# Minibinder designs against RNA exonuclease 4

The target was RNA exonuclease 4 from Protostomia.

Target sequence: MHARKQTHTYTHTCIHTNKHTHAHRITKVLGMDCEMVGVGRHGADSILARVSLVNQYGQCIYDKFVKPTERVTDYRTNVSGVRPCHLEKGSDFKQVQREVYDLIKDKILVGHAIEHDLKVLFLDHPRKMIRDTSRFKPFRAVTGGG

Starting binder: MAEKARKLFEKAEKITRDLVKDGIMSKETGEEVFARFDKLKEEVKRLGVDTPAELKRLAKLLVIIIVLNLAEIRPELFNGNN

Here is the predicted structure of the unmutated complex.
């Protein structure tokens, strides 16, 4: 109704929700990013709330909010961008897990501290196929100074 | 486009130019990365990116875009430790 209502669609740089018919190519290199929400006492534990994948051209090939499997005690909105309305219409966790597994199987997977993303997905990925941007040498050389 | 988002793009562009200058990334790959940045700027301008969460996601996406083409051909660059 107002432009403010469309802010939920605008909070992410993966293109707005593409229906199943958009044919962005799944490439052998994929970027992945997850957002998490807090569960348990004081929101201390993390569960998956959103997972996004881009191909080697930076085009969004997957972007889904995930229905929580436990009661959310902290949406962490200031860092996650996740609000209750996103999760009310979220996809089933097991369906998301399977879809992500099928997409990333045998792919080179790029992301920041990506082992944390894999942990909340309950997925594994061969270490030799992981490219963690937090370990990218040219960025670390800038801070090594001295 | 908001000032903070613009600064993120400027930083990503400088990083990309430096990678090309240092021979880590080819000139052709750098031009492709800049083309991706230009398309993303249009999305950011249309969508509005100004909350801390949105800016953090943009920053992460920019880093991913920079390194996606290097991830296959230069795996040794991702072995930074300590």
């Amino acid at each position: 109704m107002h432009a403010r209502k469309q802010t939920h669609t605008y909070t992410h740089t993966c293109i707005h929700t593409n229906k199943h018919t958009h044919a962005h190519r799944i490439t052998k290199v994929l970027g992945m990013d997850c957002e998490m929400v807090g569960v348990g006492r004081h929101g201390a534990d993390s569960i998956l709330a959103r997972v996004s994948l881009v191909n080697q051209y930076g085009q969004c090939i997957y972007d889904k909010f995930v229905k929580p499997t436990e009661r959310v005690t902290d949406y962490r909105t200031n860092v996650s961008g996740v609000r209750p309305c996103h999760l009310e219409k979220g996809s089933d966790f097991k369906q998301v897990q399977r879809e992500v597994y099928d997409l990333i199987k045998d792919k080179i997977l790029v992301g920041h501290a990506i082992e944390h993303d894999l942990k909340v997905l309950f997925l594994d990925h061969p270490r030799k196929m992981i490219r963690d941007t937090s370990r990218f040498k040219p960025f670390r050389a800038v801070t090594g100074g001295g | 486009m908001a000032e903070k988002a613009r600064k993120l793009f400027e930083k990503a562009e400088k990083i990309t130019r430096d990678l090309v200058k240092d021979g880590i990334m080819s000139k052709e790959t750098g031009e492709e990365v800049f083309a991706r940045f230009d398309k993303l700027k249009e999305e950011v301008k249309r969508l509005g990116v100004d909350t801390p969460a949105e800016l953090k996601r943009l920053a992460k996406l920019l880093v991913i875009i920079i390194v996606l083409n290097l991830a296959e051909i230069r795996p040794e660059l991702f072995n930074g430790n300590n």

All structures and outcomes below were computed, and none was tested experimentally.

## Helix 3 and the C-terminal loop

The first design combined p.Lys60Thr and p.Ile65Ala, and predicted affinity fell sharply. In binder helix 3, Lys60 had formed salt bridges with target Asp33 and Glu35, which the short, neutral threonine could not replace. Ala65 lost isoleucine's faint contact with target Gly58, and the pose shifted. Losing the charge pairing was a plausible cause, though the mutations were not separated.

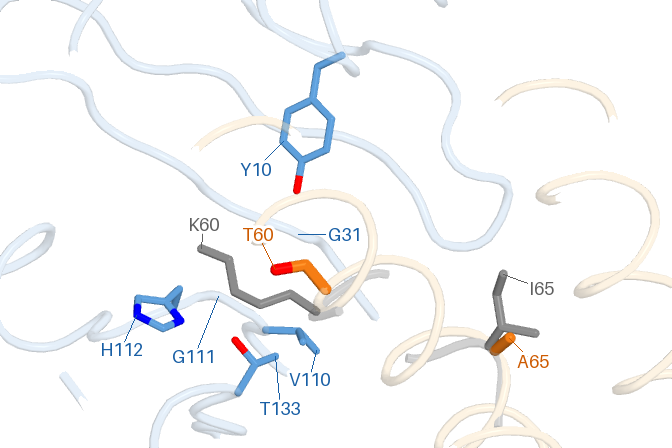
Binder p.Lys60Thr and p.Ile65Ala near target Val110, His112 and Thr133, with old side chains gray, new ones orange and target residues blue. Here and below, any dashes link polar atoms that lie close in one sampled model; the description keeps to bonds found in a majority of the models.

With p.Leu77Pro, the design ranked far worse than its parent, still the starting binder. Leu77, in the C-terminal loop, had rested on target Phe136 and Pro138 and shared a backbone hydrogen bond with Lys137. Pro77 lay against target Lys128 and Arg131 instead. Proline restricts the backbone and has no amide hydrogen, so it may have forced the loop into a poorer arrangement.

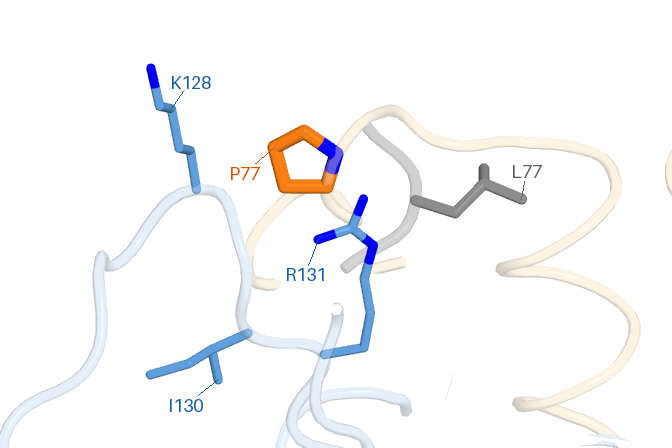
Binder p.Leu77Pro with target Lys128, Ile130 and Arg131.

Pairing p.Arg57Met with p.Ala71Thr, both in helix 3, lowered predicted affinity. Arg57 had made salt bridges to target Asp33 and Glu35 and a hydrogen bond to Ser52, whereas the uncharged methionine leaned on target Tyr10. Thr71 lost alanine's packing and backbone hydrogen bond with target Arg131, and the pose moved. Either mutation could have been responsible.

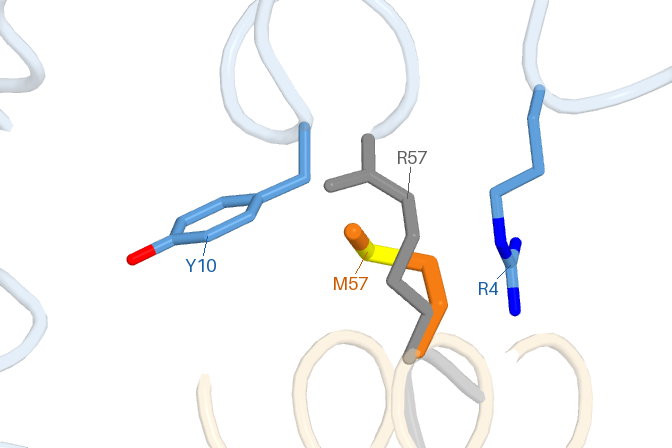
Binder p.Arg57Met with target Arg4 and Tyr10.

The loop mutations p.Gly48Val and p.Asn82Trp together gave a much lower predicted affinity. Position 48 had no stable target contact with either residue. Trp82 reached target Phe136, which asparagine had not, but binder Leu19 and Ile24 left target Pro138. The bulky ring may have rearranged this area, or valine may have strained a loop that needed glycine's flexibility.

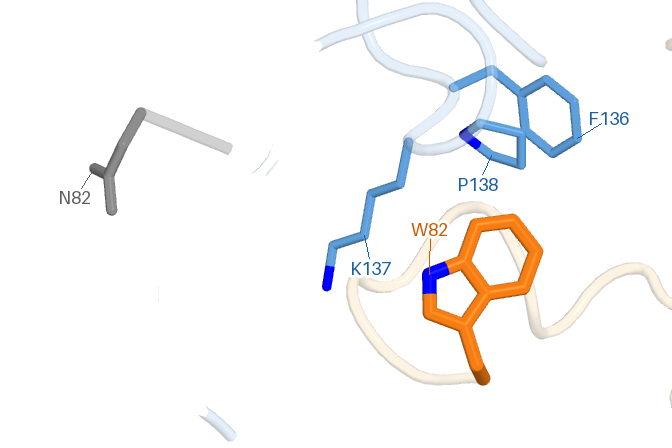
Binder p.Asn82Trp with target Phe136, Lys137 and Pro138.

A design carrying p.Pro52Val and p.Leu77Phe also ranked far worse. Val52, at the start of helix 3, grazed target Asn78 just as proline had. Phe77 kept leucine's contacts with target Phe136, Lys137 and Pro138. The contacts did not explain the drop, and the starting binder remained the parent.

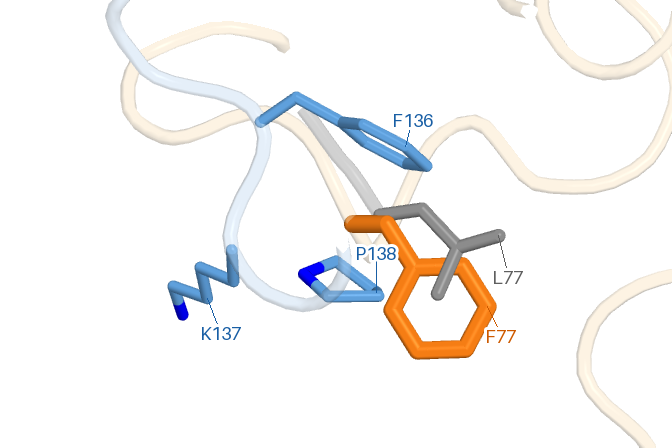
Binder p.Leu77Phe with target Phe136, Lys137 and Pro138.

## Helix 2 and the near end of helix 3

Predicted affinity rose with p.Arg36Ile and p.Glu54Gln, and this design became the parent. In helix 2, Ile36 lay against target Tyr57 as arginine had, offering the ring a compact hydrophobic surface. Gln54, in helix 3, gave up glutamate's faint contacts with target Thr7 and Tyr10. Elsewhere, binder Val67 gained packing against target Val110, Thr133 and Phe139. This design alone could not apportion the gain.

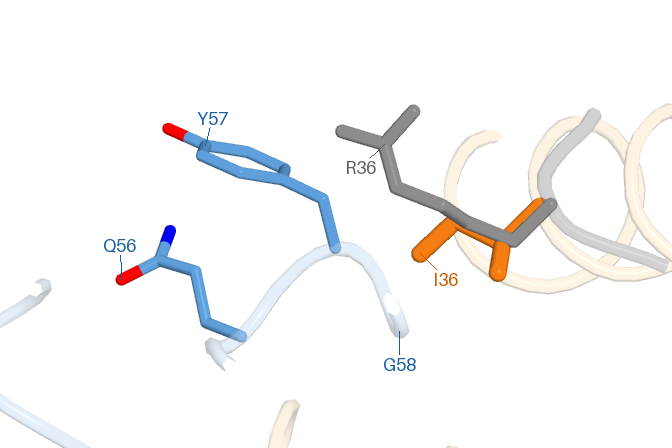
Binder p.Arg36Ile with target Gln56, Tyr57 and Gly58.

Combining the reversion p.Gln54Glu with p.Leu61Ala sent predicted affinity far below the new parent's. Glu54 picked up a contact with target Thr7. Leu61, in helix 3, had covered target Val54, a strand residue, but Ala61 met target Ile15 in a shifted pose, and binder Ile36 left target Tyr57. Shrinking the leucine may have removed a support that held the helix in position.

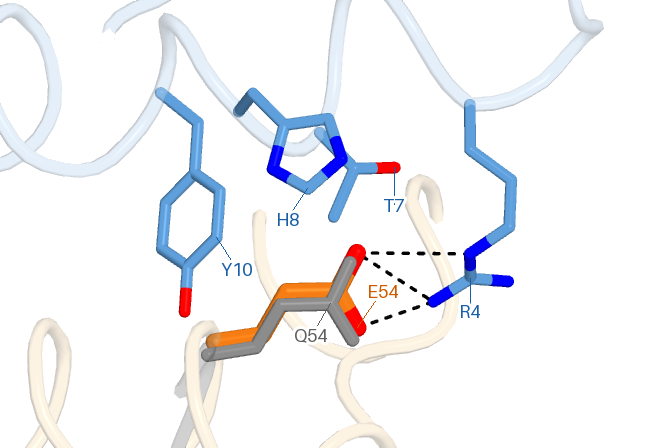
Binder p.Gln54Glu with target Arg4, Thr7, His8 and Tyr10.

## Around target Val110, Phe136 and Tyr57

The mutation p.Leu68Ser left predicted affinity about unchanged and was not kept. From helix 3, Leu68 had spread over target Val29, Leu30, Gly31, Gln56 and Val110, while serine retained only Gln56. Binder Ile64 and Ala71 took up contacts with target Val110 and Val29, respectively, perhaps compensating. Extensive packing did not make this leucine indispensable.

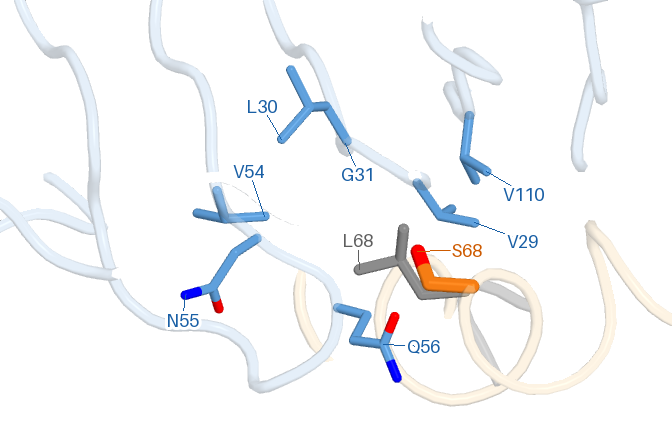
Binder p.Leu68Ser with target Val29, Leu30, Gly31, Gln56 and Val110.

With p.Leu77Ala, the design ranked about level with the parent, which was retained. Alanine still touched target Phe136 but lost the Pro138 contact and the backbone hydrogen bond to Lys137. Those interactions therefore seemed dispensable, suggesting that proline's earlier penalty had come from its effect on the loop's shape.

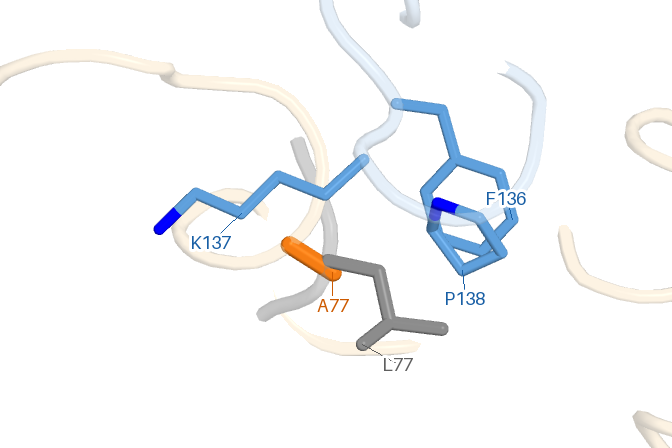
Binder p.Leu77Ala with target Phe136, Lys137 and Pro138.

Predicted affinity was lower with p.Ile36Leu. Both isomers sat against target Tyr57, but in the leucine design binder Val67 lost target Val110 and Thr133, and binder Leu68 lost target Gly31. Hydrophobicity alone was apparently insufficient here, and isoleucine's branching near the backbone may have seated the helices more favorably.

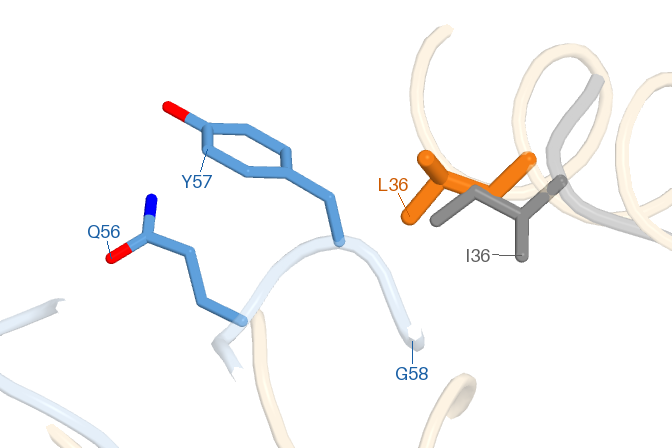
Binder p.Ile36Leu with target Gln56, Tyr57 and Gly58.

## The C-terminus and the acidic patch

The terminal mutation p.Asn82Gln made no appreciable difference to the ranking and was set aside. Asparagine had brushed target Lys128 and Arg131, and glutamine brushed Arg127 and Arg135. This was consistent with a loose chain end where either amide contributed little.

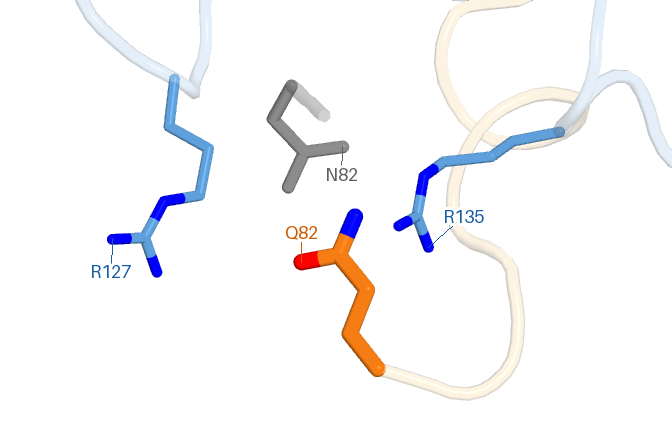
Binder p.Asn82Gln with target Arg127 and Arg135.

Reversing a charge with p.Arg57Glu made predicted affinity fall steeply. In the parent, Arg57 had formed a salt bridge with target Asp33 and a hydrogen bond with Ser52, despite lying against the positive Arg50. Glutamate lost these interactions and brought a negative charge close to target Asp33 and Glu35. Repulsion from that acidic pair was the likely explanation.

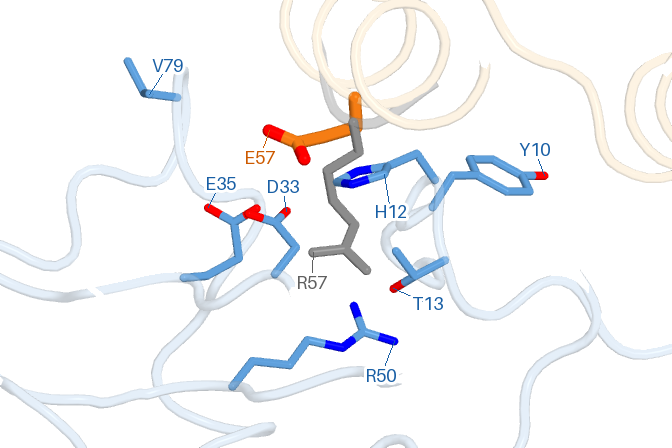
Binder p.Arg57Glu with target Asp33, Glu35, Arg50 and Val79.

## Along helix 3

Predicted affinity held steady with p.Val67Ile, so valine stayed. Both side chains nestled among target Val110, Thr133, Phe136 and Phe139. This largely hydrophobic surface accommodated the extra carbon, but the larger residue found no new partner.

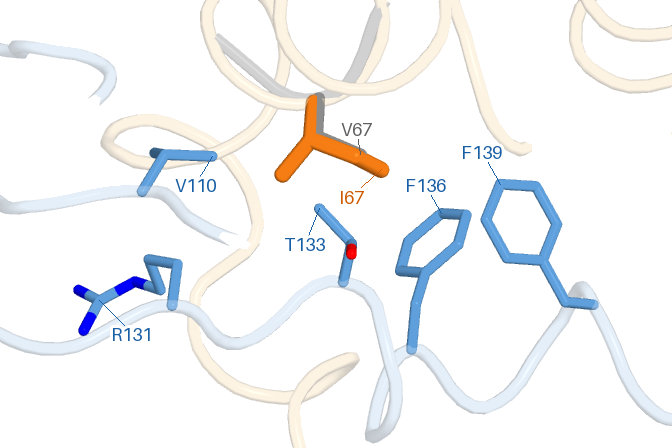
Binder p.Val67Ile with target Val110, Thr133, Phe136 and Phe139.

The design with p.Gln54Trp ranked worse than the parent. Neither glutamine nor tryptophan held a lasting contact with the target, so the contacts offered no explanation. A large aromatic group without a partner may simply have been a poor choice at this position.

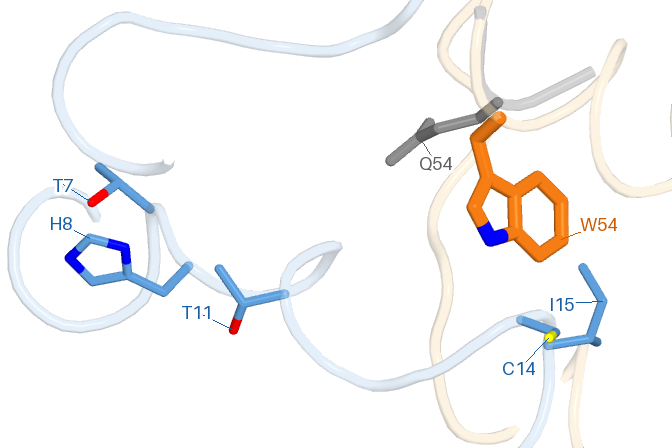
Binder p.Gln54Trp with target Thr7, His8, Thr11, Cys14 and Ile15.

Introducing p.Asn69Gln raised predicted affinity, and the mutation was carried forward. Asn69 had hydrogen-bonded to the backbone of target Gln56. Glutamine kept that bond and also reached the Gln56 side chain, presumably thanks to its extra length. Binder Lys56 gained packing on target Val79, and binder Glu72 recovered a salt bridge with target Lys28, either of which may have helped.

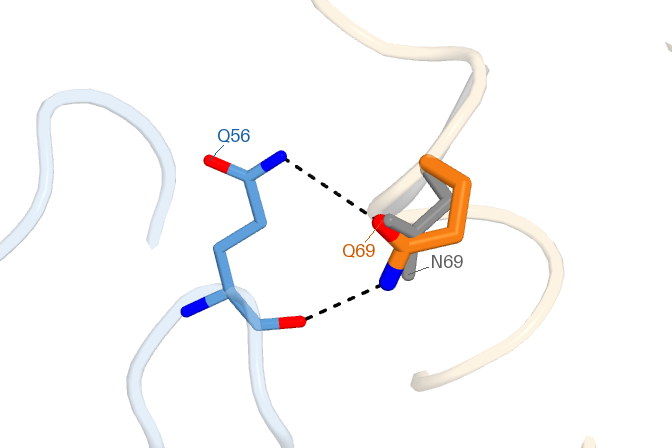
Binder p.Asn69Gln with target Gln56.

On this parent, p.Gln54Glu alone ranked about the same and was not adopted. Glutamine had only skimmed target Tyr10, and glutamate made no persistent contact. Although the background had changed, this indifference pointed to p.Arg36Ile as the main source of the earlier paired gain, and to p.Leu61Ala as the source of the later paired loss.

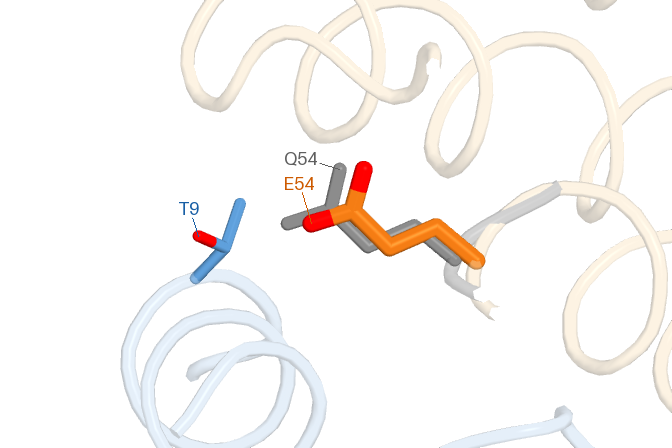
Binder p.Gln54Glu with target Thr9.

With p.Val67Gly, predicted affinity was higher, and the design became the parent. Val67 had pressed against target Val110, Thr133 and Phe136, whereas glycine made only glancing contact with Val110 and Phe139. The pose shifted: Leu8 and Lys11 of binder helix 1 reached target Val142, and binder Ala53 packed against target Val79, while binder Ile24 and Leu70 left target Pro138 and Phe136, respectively. Glycine usually destabilizes helices, but removing the side chain may have permitted a seating that neither valine nor isoleucine allowed.

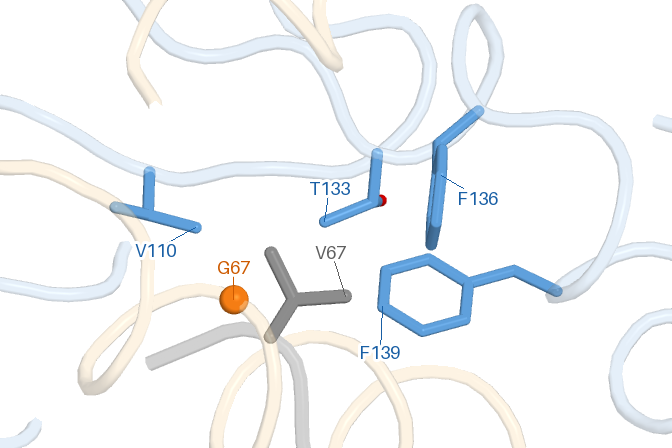
Binder p.Val67Gly with target Val110, Thr133, Phe136 and Phe139.

Predicted affinity was essentially unchanged by p.Arg57His, and arginine was kept. Arg57 had formed salt bridges with target Asp33, Glu35 and Asp63 and a hydrogen bond with Ser52. The shorter, mostly neutral histidine only skirted Asp33 and Glu35, but it also escaped the like charge of target Arg50, which may have offset the loss. In this parent, the arginine's salt bridges appeared optional.

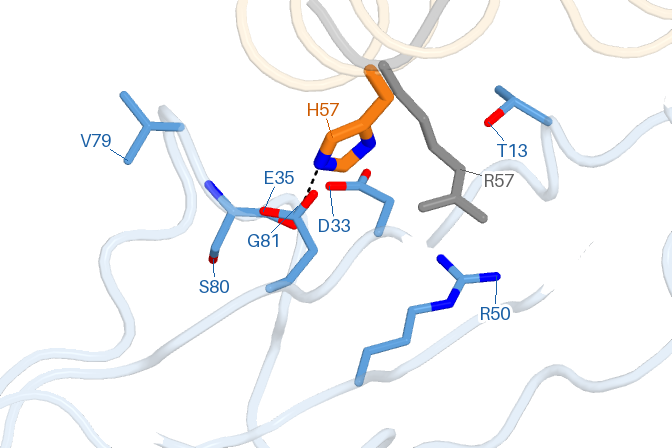
Binder p.Arg57His with target Asp33, Glu35, Arg50 and Val79.

## The whole complex

The best design carried p.Arg36Ile, p.Glu54Gln, p.Val67Gly and p.Asn69Gln. It ranked far better than the starting binder, and its interface was predicted with confidence.

Final binder: MAEKARKLFEKAEKITRDLVKDGIMSKETGEEVFAIFDKLKEEVKRLGVDTPAQLKRLAKLLVIIIGLQLAEIRPELFNGNN

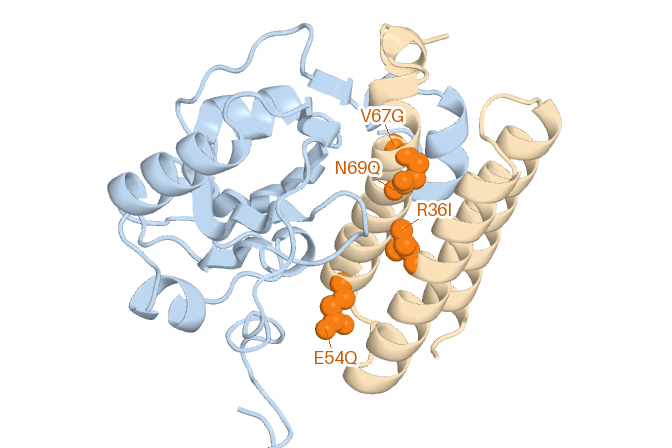
The final complex, with the target pale blue, the binder pale orange and side chains that differ from the start as orange spheres.

## What the predictions favor against this target

Binder helix 3 carried most of the modelled interface. At target Asp33 and Glu35, the predictions favored keeping binder Lys60, though it was changed only in a pair. Binder position 57 accepted arginine or histidine, while glutamate there was strongly disfavored.

Hydrophobic contacts appeared to depend on shape. The predictions favored isoleucine over leucine at binder position 36, against target Tyr57, and, less directly, a full-sized leucine at 61, against target Val54. At binder position 67, glycine ranked better than valine, apparently by letting the binder reseat. In that pose, binder Val63 and helix 1 covered target Phe139 and Val142, and binder Phe78 lay on target Phe136, though these binder residues were never mutated.

Among polar contacts, glutamine was favored at binder position 69, where it could reach target Gln56. Binder position 68 tolerated serine, 77 alanine, 54 glutamate and 82 glutamine. The predictions argued against proline at 77 and tryptophan at 54. They also cautioned against the pairs p.Gly48Val with p.Asn82Trp, p.Pro52Val with p.Leu77Phe, and p.Arg57Met with p.Ala71Thr, whose individual effects remained unresolved.